Interviewer: The target is an NlpC/P60 domain-containing protein.

Target sequence: MWTDDWIGLPYAERGRGPEAFDCLGLWLALQQLRFGREIPDPDCTMQAALRQSVVDEFRPRFERVEIAEEGDALLFLSAGRPLHLGYALNNRDMLHIEAHSGSRVDCWRSMRWNGKLEGIYRVR

Starting minibinder: NVTDAEIDAMSEEELWQLVRRLAAEEPNPATDEQLREALYVRMEAAGESLADAMRAHIKDGLEWLRQ

This is the structural model for those sequences.
């Protein structure tokens, strides 16, 4: 599976690859890999503003959806922490990266993640 | 297979044990700390009590097993 090459990659704040990524960097790289999309890279230095920046600056590019398909952005809330972003593989699984754990596939319907989802966003 | 009526009738302690059991059955089991964070996010988003947040959390998790 193509995802095998994208598991176990190290985290780096503002990482854009090819060696290391943050959550946005991974999602952007996968858009290029899977869809040939070159989505403009917003400034990631302000994690709280990232939620506002991602939603407001790029809202015309995105459609909010109820059922995830591969490539969709999964936006998660965090208690007292910045937003988190996952790359949807399907309506159950995501490829994502966290500090200290590296990239991996997780079930975003799991008990850890299911209550934290802010929304699902599809590139138009 | 627990029903919505059974979930609604559970005590707060019974709900917590069910949340933990469901999480422990998953391939990447959440820690208690991670579960509490998810419940806090749910409580803040919906203005719910802890018990109601746990009920919603359980129902959402079980709903996916049906799809």

Designer: All structures and binding outcomes here are computed predictions, not laboratory measurements.

Interviewer: How would you characterise the predicted outcome of p.Leu35Ala in the binder?

Designer: Binding is predicted to be greatly impaired. Leu35, in the binder's third helix, rests against target Met111, and with alanine no reliable complex emerges. The short methyl group probably leaves a gap beside the methionine's greasy side chain.

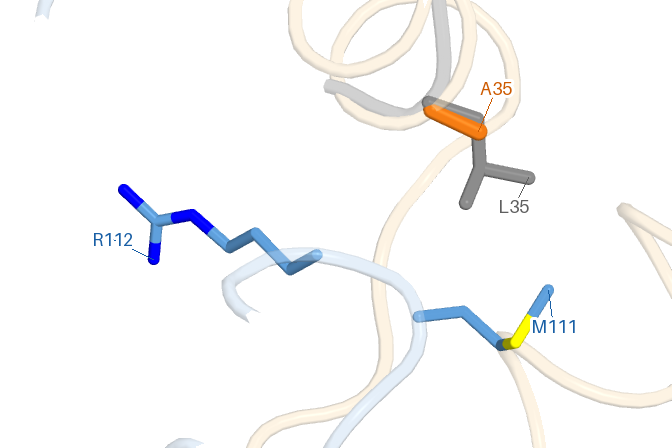
The change p.Leu35Ala, overlaid on the earlier pose near target Met111 and Arg112, with the old side chain gray, the new one orange and target residues blue. Throughout, dashed lines are the polar contacts of just the one model drawn; the discussion ignores those that don't recur across predictions.

Interviewer: Is p.Gln34Glu/p.Val41Ile/p.Met54Ile/p.Glu63Arg harmful or helpful to the modelled complex?

Designer: Harmful. In helix 3, Glu34 adds a salt bridge to glutamine's packing against target Arg112, while Ile41 keeps valine's contact with target Leu77 and Lys116 but loses Ser78. Positions 54 and 63, in helix 4, have no lasting target contact before or after. Binder Asn28 gains contact with target Arg104. No single change can be blamed, and the starting design stays.

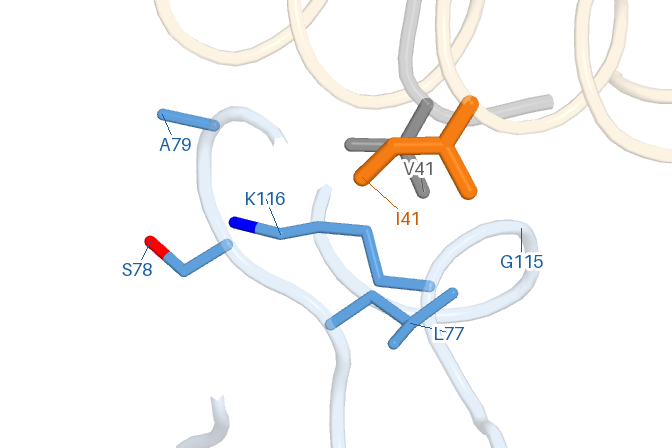
The change p.Val41Ile beside target Leu77, Ser78 and Lys116.

Interviewer: True or false: p.Glu26Arg/p.Arg42Tyr strengthens predicted binding.

Designer: False; it becomes far weaker, with no dependable pose. Binder Glu26, in a loop, lies against target Ser110 and Met111 and hydrogen bonds to the Met111 backbone. Binder Arg42, in helix 3, hydrogen bonds to target Asn114 and touches Gly115. Reversing the charge at 26 may suit this arginine-rich target stretch badly, but either change could be responsible.

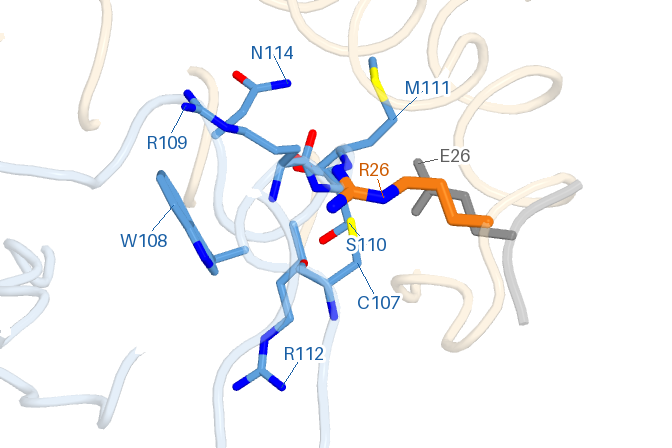
The change p.Glu26Arg, overlaid on the earlier pose near target Ser110, Met111 and Arg112.

Interviewer: Is the effect of p.Glu26Gln/p.Leu35Ile on predicted affinity positive, negative or null?

Designer: Strongly negative, and the binder's placement becomes uncertain. Both original residues touch target Met111. Glutamine removes the charge at 26, and isoleucine moves the branch at 35 closer to the backbone. Either might upset a close fit.

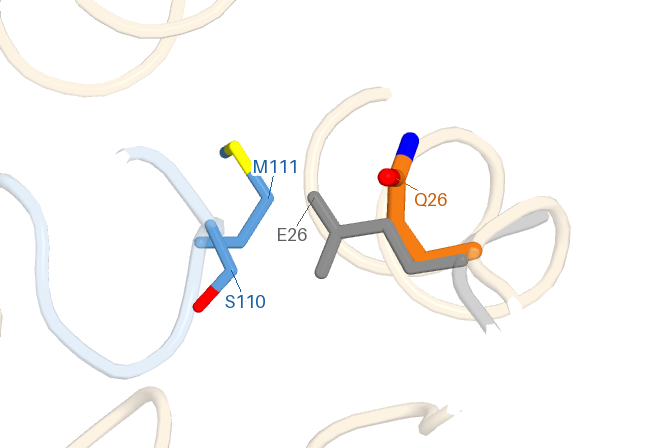
The change p.Glu26Gln, overlaid on the earlier pose near target Ser110 and Met111.

Interviewer: What is the expected outcome of p.Val19Met?

Designer: Severely impaired binding in the prediction. Val19, in the binder's second helix, also touches target Met111, and the variant has no convincing pose. Methionine is still hydrophobic, so its length and flexibility are the likelier problem.

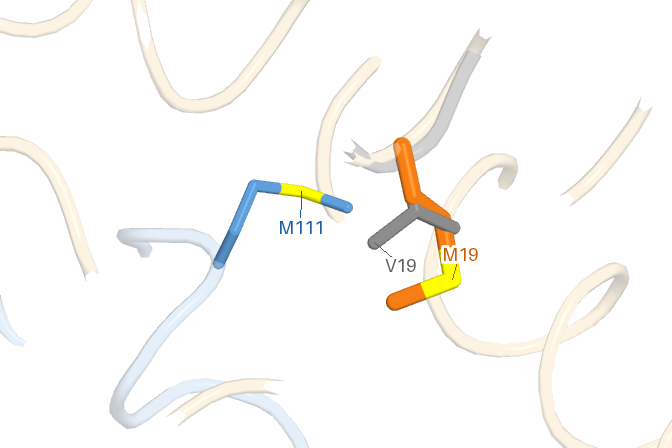
The change p.Val19Met, overlaid on the earlier pose near target Met111.

Interviewer: Does p.Pro27Asp harm or help the modelled complex?

Designer: It helps, and this becomes the best design so far. Neither residue at this binder loop position contacts the target consistently, so contacts don't explain the gain. Removing proline may let the loop settle differently, or the negative charge may complement the basic target surface.

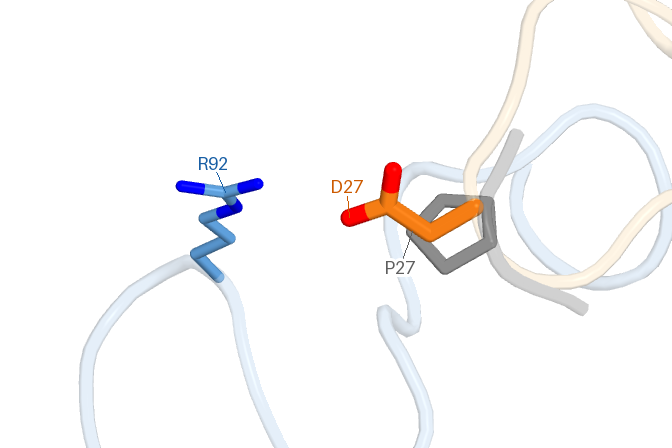
The change p.Pro27Asp, shown with target Arg92.

Interviewer: With Asp27 carried forward, true or false: p.Glu26Val strengthens predicted binding.

Designer: False; it is much weaker, and no trustworthy pose remains. Here position 26 changes alone. Valine cannot supply glutamate's side-chain hydrogen bond to the target Met111 backbone, and has less reach toward Ser110, which suggests that this polar contact helps anchor the loop.

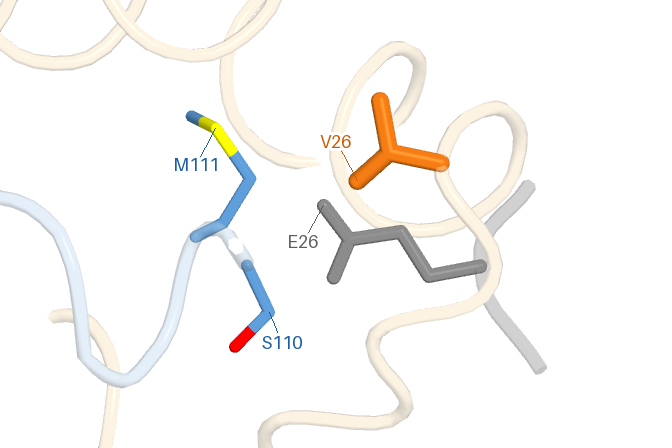
The change p.Glu26Val, overlaid on the earlier pose near target Ser110 and Met111.

Interviewer: Is the computed effect of p.Ala23Arg/p.Glu26Tyr/p.Asn28Val/p.His57Tyr positive, negative or null?

Designer: Heavily negative, without a reliable complex. Binder Ala23 in helix 2, Glu26 and His57 in helix 4 all surround target Met111, and His57 hydrogen bonds to its backbone and to target Asn114. Larger residues could crowd that site. Valine also cannot reproduce the hydrogen bond from binder loop residue Asn28 to target Asp106. These effects cannot be separated.

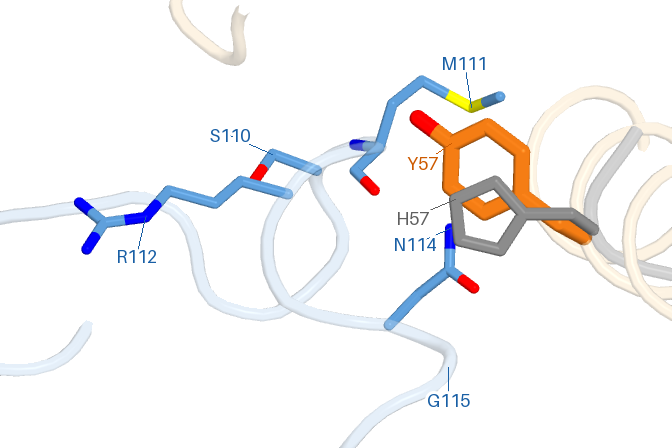
The change p.His57Tyr, overlaid on the earlier pose near target Met111 and Asn114.

Interviewer: How would you describe the prediction for p.Ala23Arg/p.Gln34Lys/p.Glu37Tyr/p.Asp60Glu?

Designer: Greatly impaired binding, with no settled pose. Binder Glu37, in helix 3, forms a salt bridge with target Lys116 and hydrogen bonds to Ser78 and the Ala79 backbone. Tyrosine lacks its charge. Lys34 may repel target Arg112, and Arg23 may crowd Met111. Binder Asp60, in helix 4, only grazes target Asn114. Several causes are plausible.

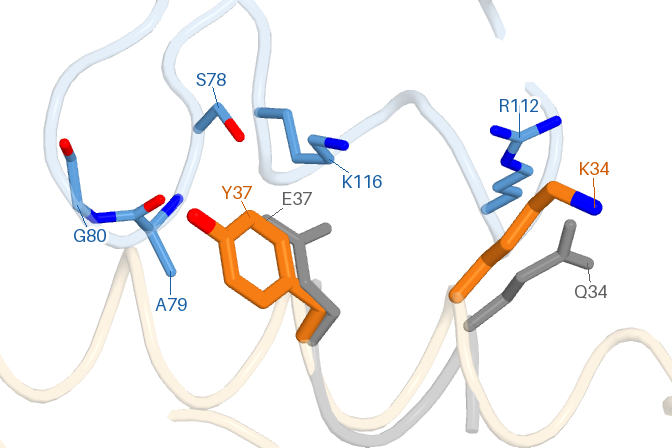
The changes p.Glu37Tyr/p.Gln34Lys, overlaid on the earlier pose near target Ser78, Arg112 and Lys116.

Interviewer: Is p.Asp60Asn harmful or helpful in the model?

Designer: Harmful. Asparagine brushes target Asn114 just as aspartate does, but binder Arg42 loses its contact with target Gly115. The acid may help indirectly, by positioning other side chains, though that is uncertain.

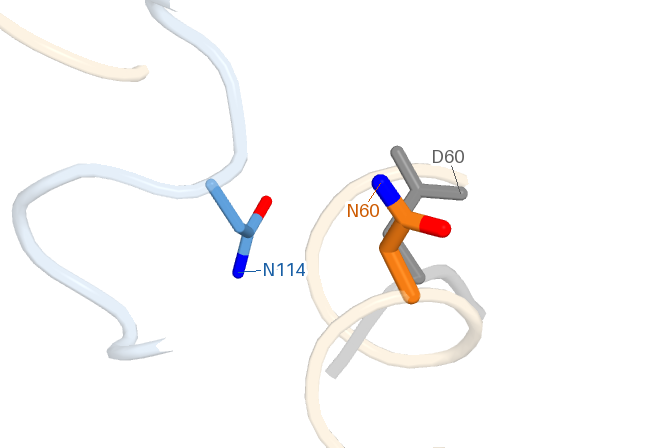
The change p.Asp60Asn beside target Asn114.

Interviewer: True or false: p.Leu35Lys/p.Ala45Asn improves computed binding.

Designer: False; it gets far weaker. Lys35 still lies against target Met111, and Asn45, in helix 3, skims target Leu77 as alanine does. The contacts therefore explain little. A charge beside the methionine is probably costly, although this pair doesn't isolate it.

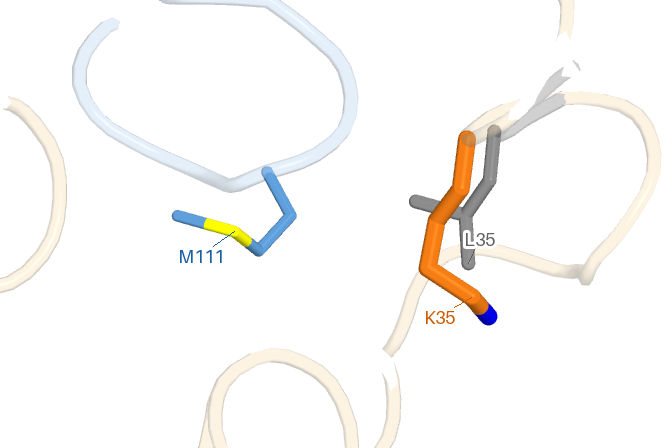
The change p.Leu35Lys beside target Met111.

Interviewer: What sign is the effect of p.Leu22Gln/p.Val41Pro/p.Glu44Asp/p.Asp60Pro on predicted affinity?

Designer: Sharply negative, leaving no credible pose. Binder Leu22, in helix 2, gives target Met111 a hydrophobic neighbour, and Val41 covers target Leu77, Ser78, Ala79 and Lys116. Binder Glu44 and Asp60 make only glancing contacts. A polar residue at 22 and prolines in helices 3 and 4 could damage both packing and fold.

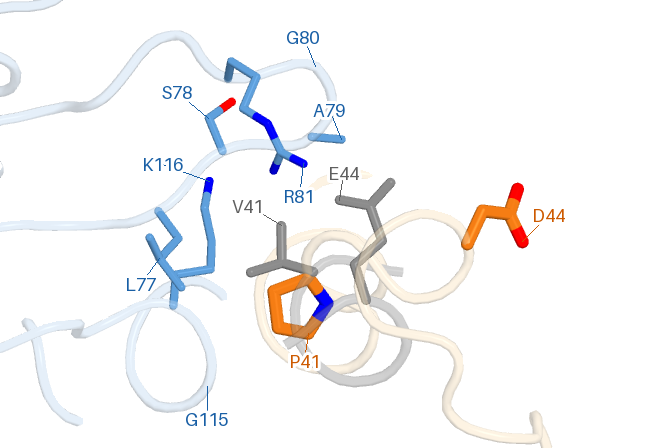
The changes p.Val41Pro/p.Glu44Asp, overlaid on the earlier pose near target Leu77, Ala79 and Lys116.

Interviewer: How does p.Val41Phe fare in the prediction?

Designer: Binding is impaired. Phenylalanine keeps valine's contact with target Leu77, Ser78 and Lys116, but trades Ala79 for Gly115. This patch seems to suit a compact side chain better than a broad ring.

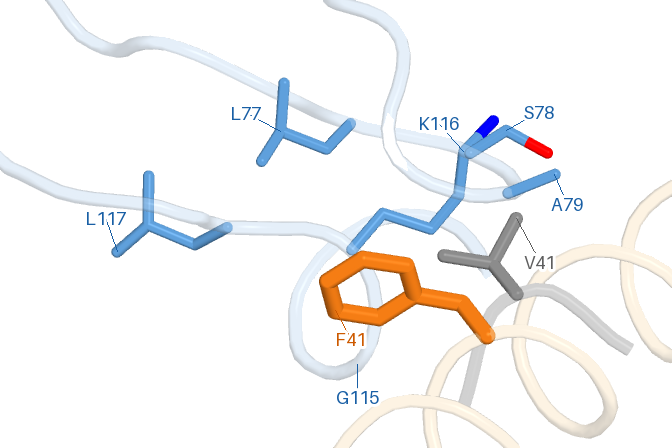
The change p.Val41Phe among target Leu77, Ser78, Gly115 and Lys116.

Interviewer: Would p.Glu37Gln be expected to harm or help the complex?

Designer: To harm it badly; the model no longer places the binder with confidence. Glutamine has nearly glutamate's shape and could still hydrogen bond to target Ser78 and Ala79, but cannot form the salt bridge with Lys116. That points to the charge as essential.

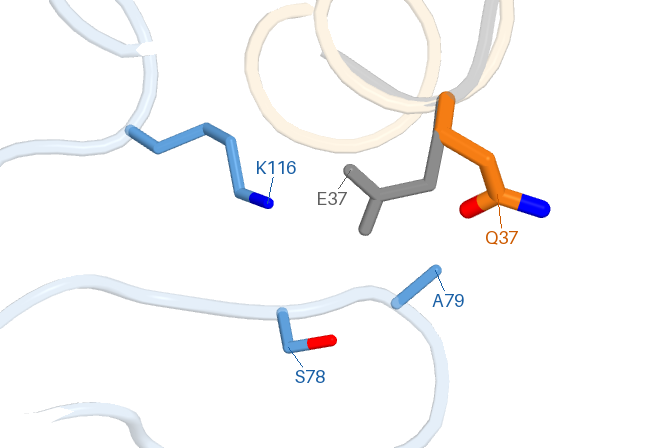
The change p.Glu37Gln, overlaid on the earlier pose near target Ser78, Ala79 and Lys116.

Interviewer: True or false: p.Glu26Val/p.Glu37Asn strengthens modelled binding.

Designer: False; it is far weaker, with no reliable pose. The variant gives up both the glutamate that bonds to the target Met111 backbone and the one paired with target Lys116. Val26 is already damaging alone, so we learn little about Asn37.

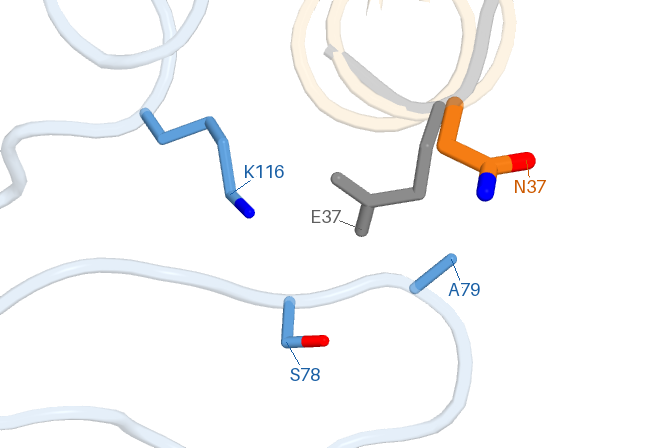
The change p.Glu37Asn, overlaid on the earlier pose near target Ser78, Ala79 and Lys116.

Interviewer: Is the effect of p.Val19Ile/p.Gln34Glu on predicted affinity positive, negative or null?

Designer: Positive, making this the best design so far. Ile19 keeps valine's contact with target Met111 and, unlike methionine, its branched shape. Glu34 adds a salt bridge to the packing against target Arg112, and binder Asn28 gains a hydrogen bond to the target Val105 backbone. The charge pairing is plausible as a cause, but it also appeared in an earlier variant that lost, so neither change gets sole credit.

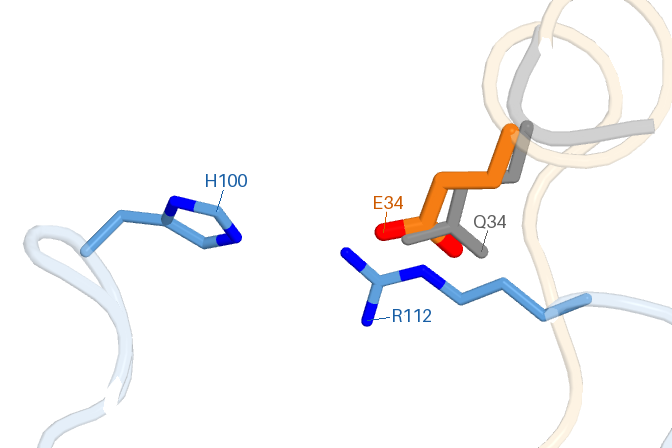
The change p.Gln34Glu, shown with target His100 and Arg112.

Interviewer: Building on Ile19, Asp27 and Glu34, characterise the predicted outcome of p.Ile19Phe/p.Glu26Val/p.Glu34Asp/p.Ala38Ile.

Designer: Greatly impaired binding, and no clear pose. Phe19 may crowd target Met111, the shorter Asp34 may miss target Arg112, and Ile38 adds bulk where alanine in helix 3 sits against target Lys116. Val26 could account for the loss by itself.

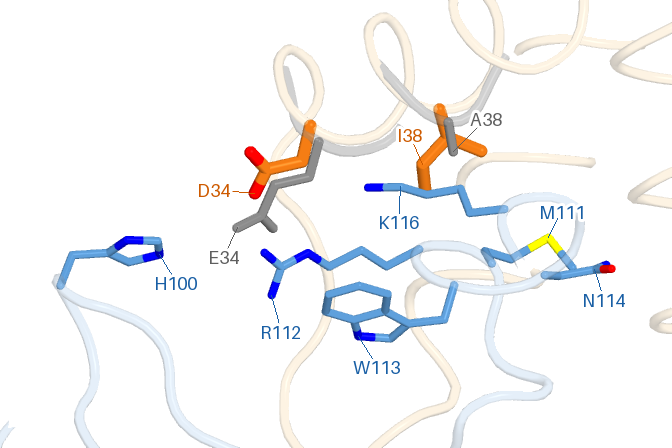
The changes p.Ala38Ile/p.Glu34Asp, overlaid on the earlier pose near target Arg112 and Lys116.

Interviewer: Is p.Asn28His/p.Ala45Lys/p.His57Gln/p.Gly61Val harmful or helpful to the predicted complex?

Designer: Helpful, and all of these changes join the best design so far. His28 keeps asparagine's hydrogen bonds to target Asp106 and the Val105 backbone while adding packing against Arg104 and Asp106. Lys45 reaches where alanine did not, lying along target Leu77 and hydrogen bonding to the Leu117 backbone.

In helix 4, Gln57 keeps histidine's packing and hydrogen bond with target Met111 but lets go of Asn114. Val61 rests on Met111, which glycine scarcely reached. Binder Ala38 gains contact with target Arg112, while Arg42 loses its hold on Asn114 and Gly115. Fuller packing probably outweighs the losses, but the credit belongs to the set.

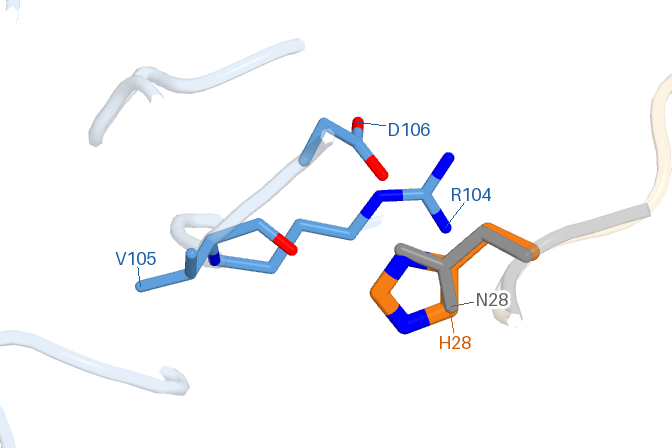
The change p.Asn28His beside target Arg104, Val105 and Asp106.

Interviewer: True or false: p.Glu26Gln/p.Glu34Ala/p.Glu37Arg/p.Arg42Gln strengthens predicted binding.

Designer: False; it gets far weaker and loses any dependable pose. The binder's glutamates facing target Met111, Arg112 and Lys116 all go, and Arg37 would put like charges together. Binder Arg42 by now only grazes target Gly115, so the lost acids are the likelier cause.

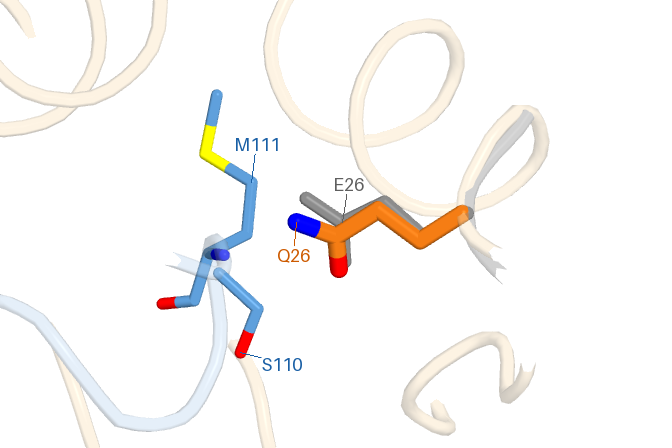
The change p.Glu26Gln, overlaid on the earlier pose near target Ser110 and Met111.

Interviewer: Which design is best overall?

Designer: The one carrying p.Val19Ile/p.Pro27Asp/p.Asn28His/p.Gln34Glu/p.Ala45Lys/p.His57Gln/p.Gly61Val. It is predicted to bind far better than the start, with a confidently modelled interface.

Final sequence: NVTDAEIDAMSEEELWQLIRRLAAEEDHPATDEELREALYVRMEKAGESLADAMRAQIKDVLEWLRQ

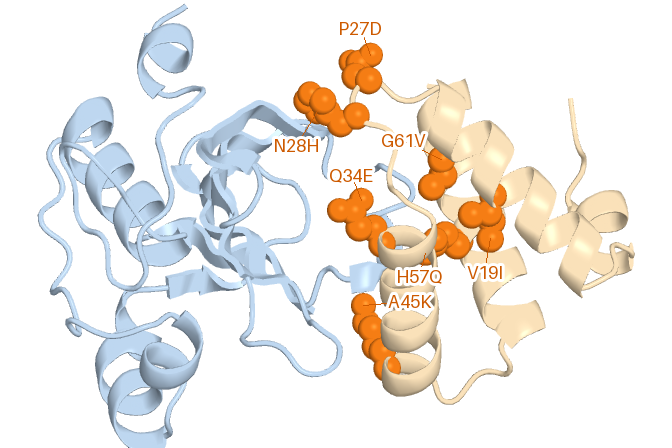
The whole final complex, with the target pale blue, the binder pale orange and side chains that differ from the start as orange spheres.

Interviewer: What does this target want from a binder?

Designer: The predictions favor a snug, mostly hydrophobic cradle for target Met111, built from binder Ile19, Leu22, Ala23, Leu35 and Val61, with Glu26 and Gln57 hydrogen bonding to its backbone. They also favor acids opposite the target's basic residues: Glu37 for Lys116 and, less certainly, Glu34 for Arg112. Asp27 and Asp60 are preferred for reasons the contacts leave unclear.

Around that core, the favored design has small Ala30 and Ala38 against target Arg112, compact Val41 and long Lys45 at Leu77, a hydrogen-bonding His28 along the Arg104 to Asp106 strand, and Trp64 on Arg109.

The clearest things to avoid, according to the predictions, are valine at 26, neutralising Glu37 or Asp60, shrinking Leu35, methionine at 19 and an aromatic ring at 41. Combined variants also caution against helix prolines and added bulk or positive charge around target Met111.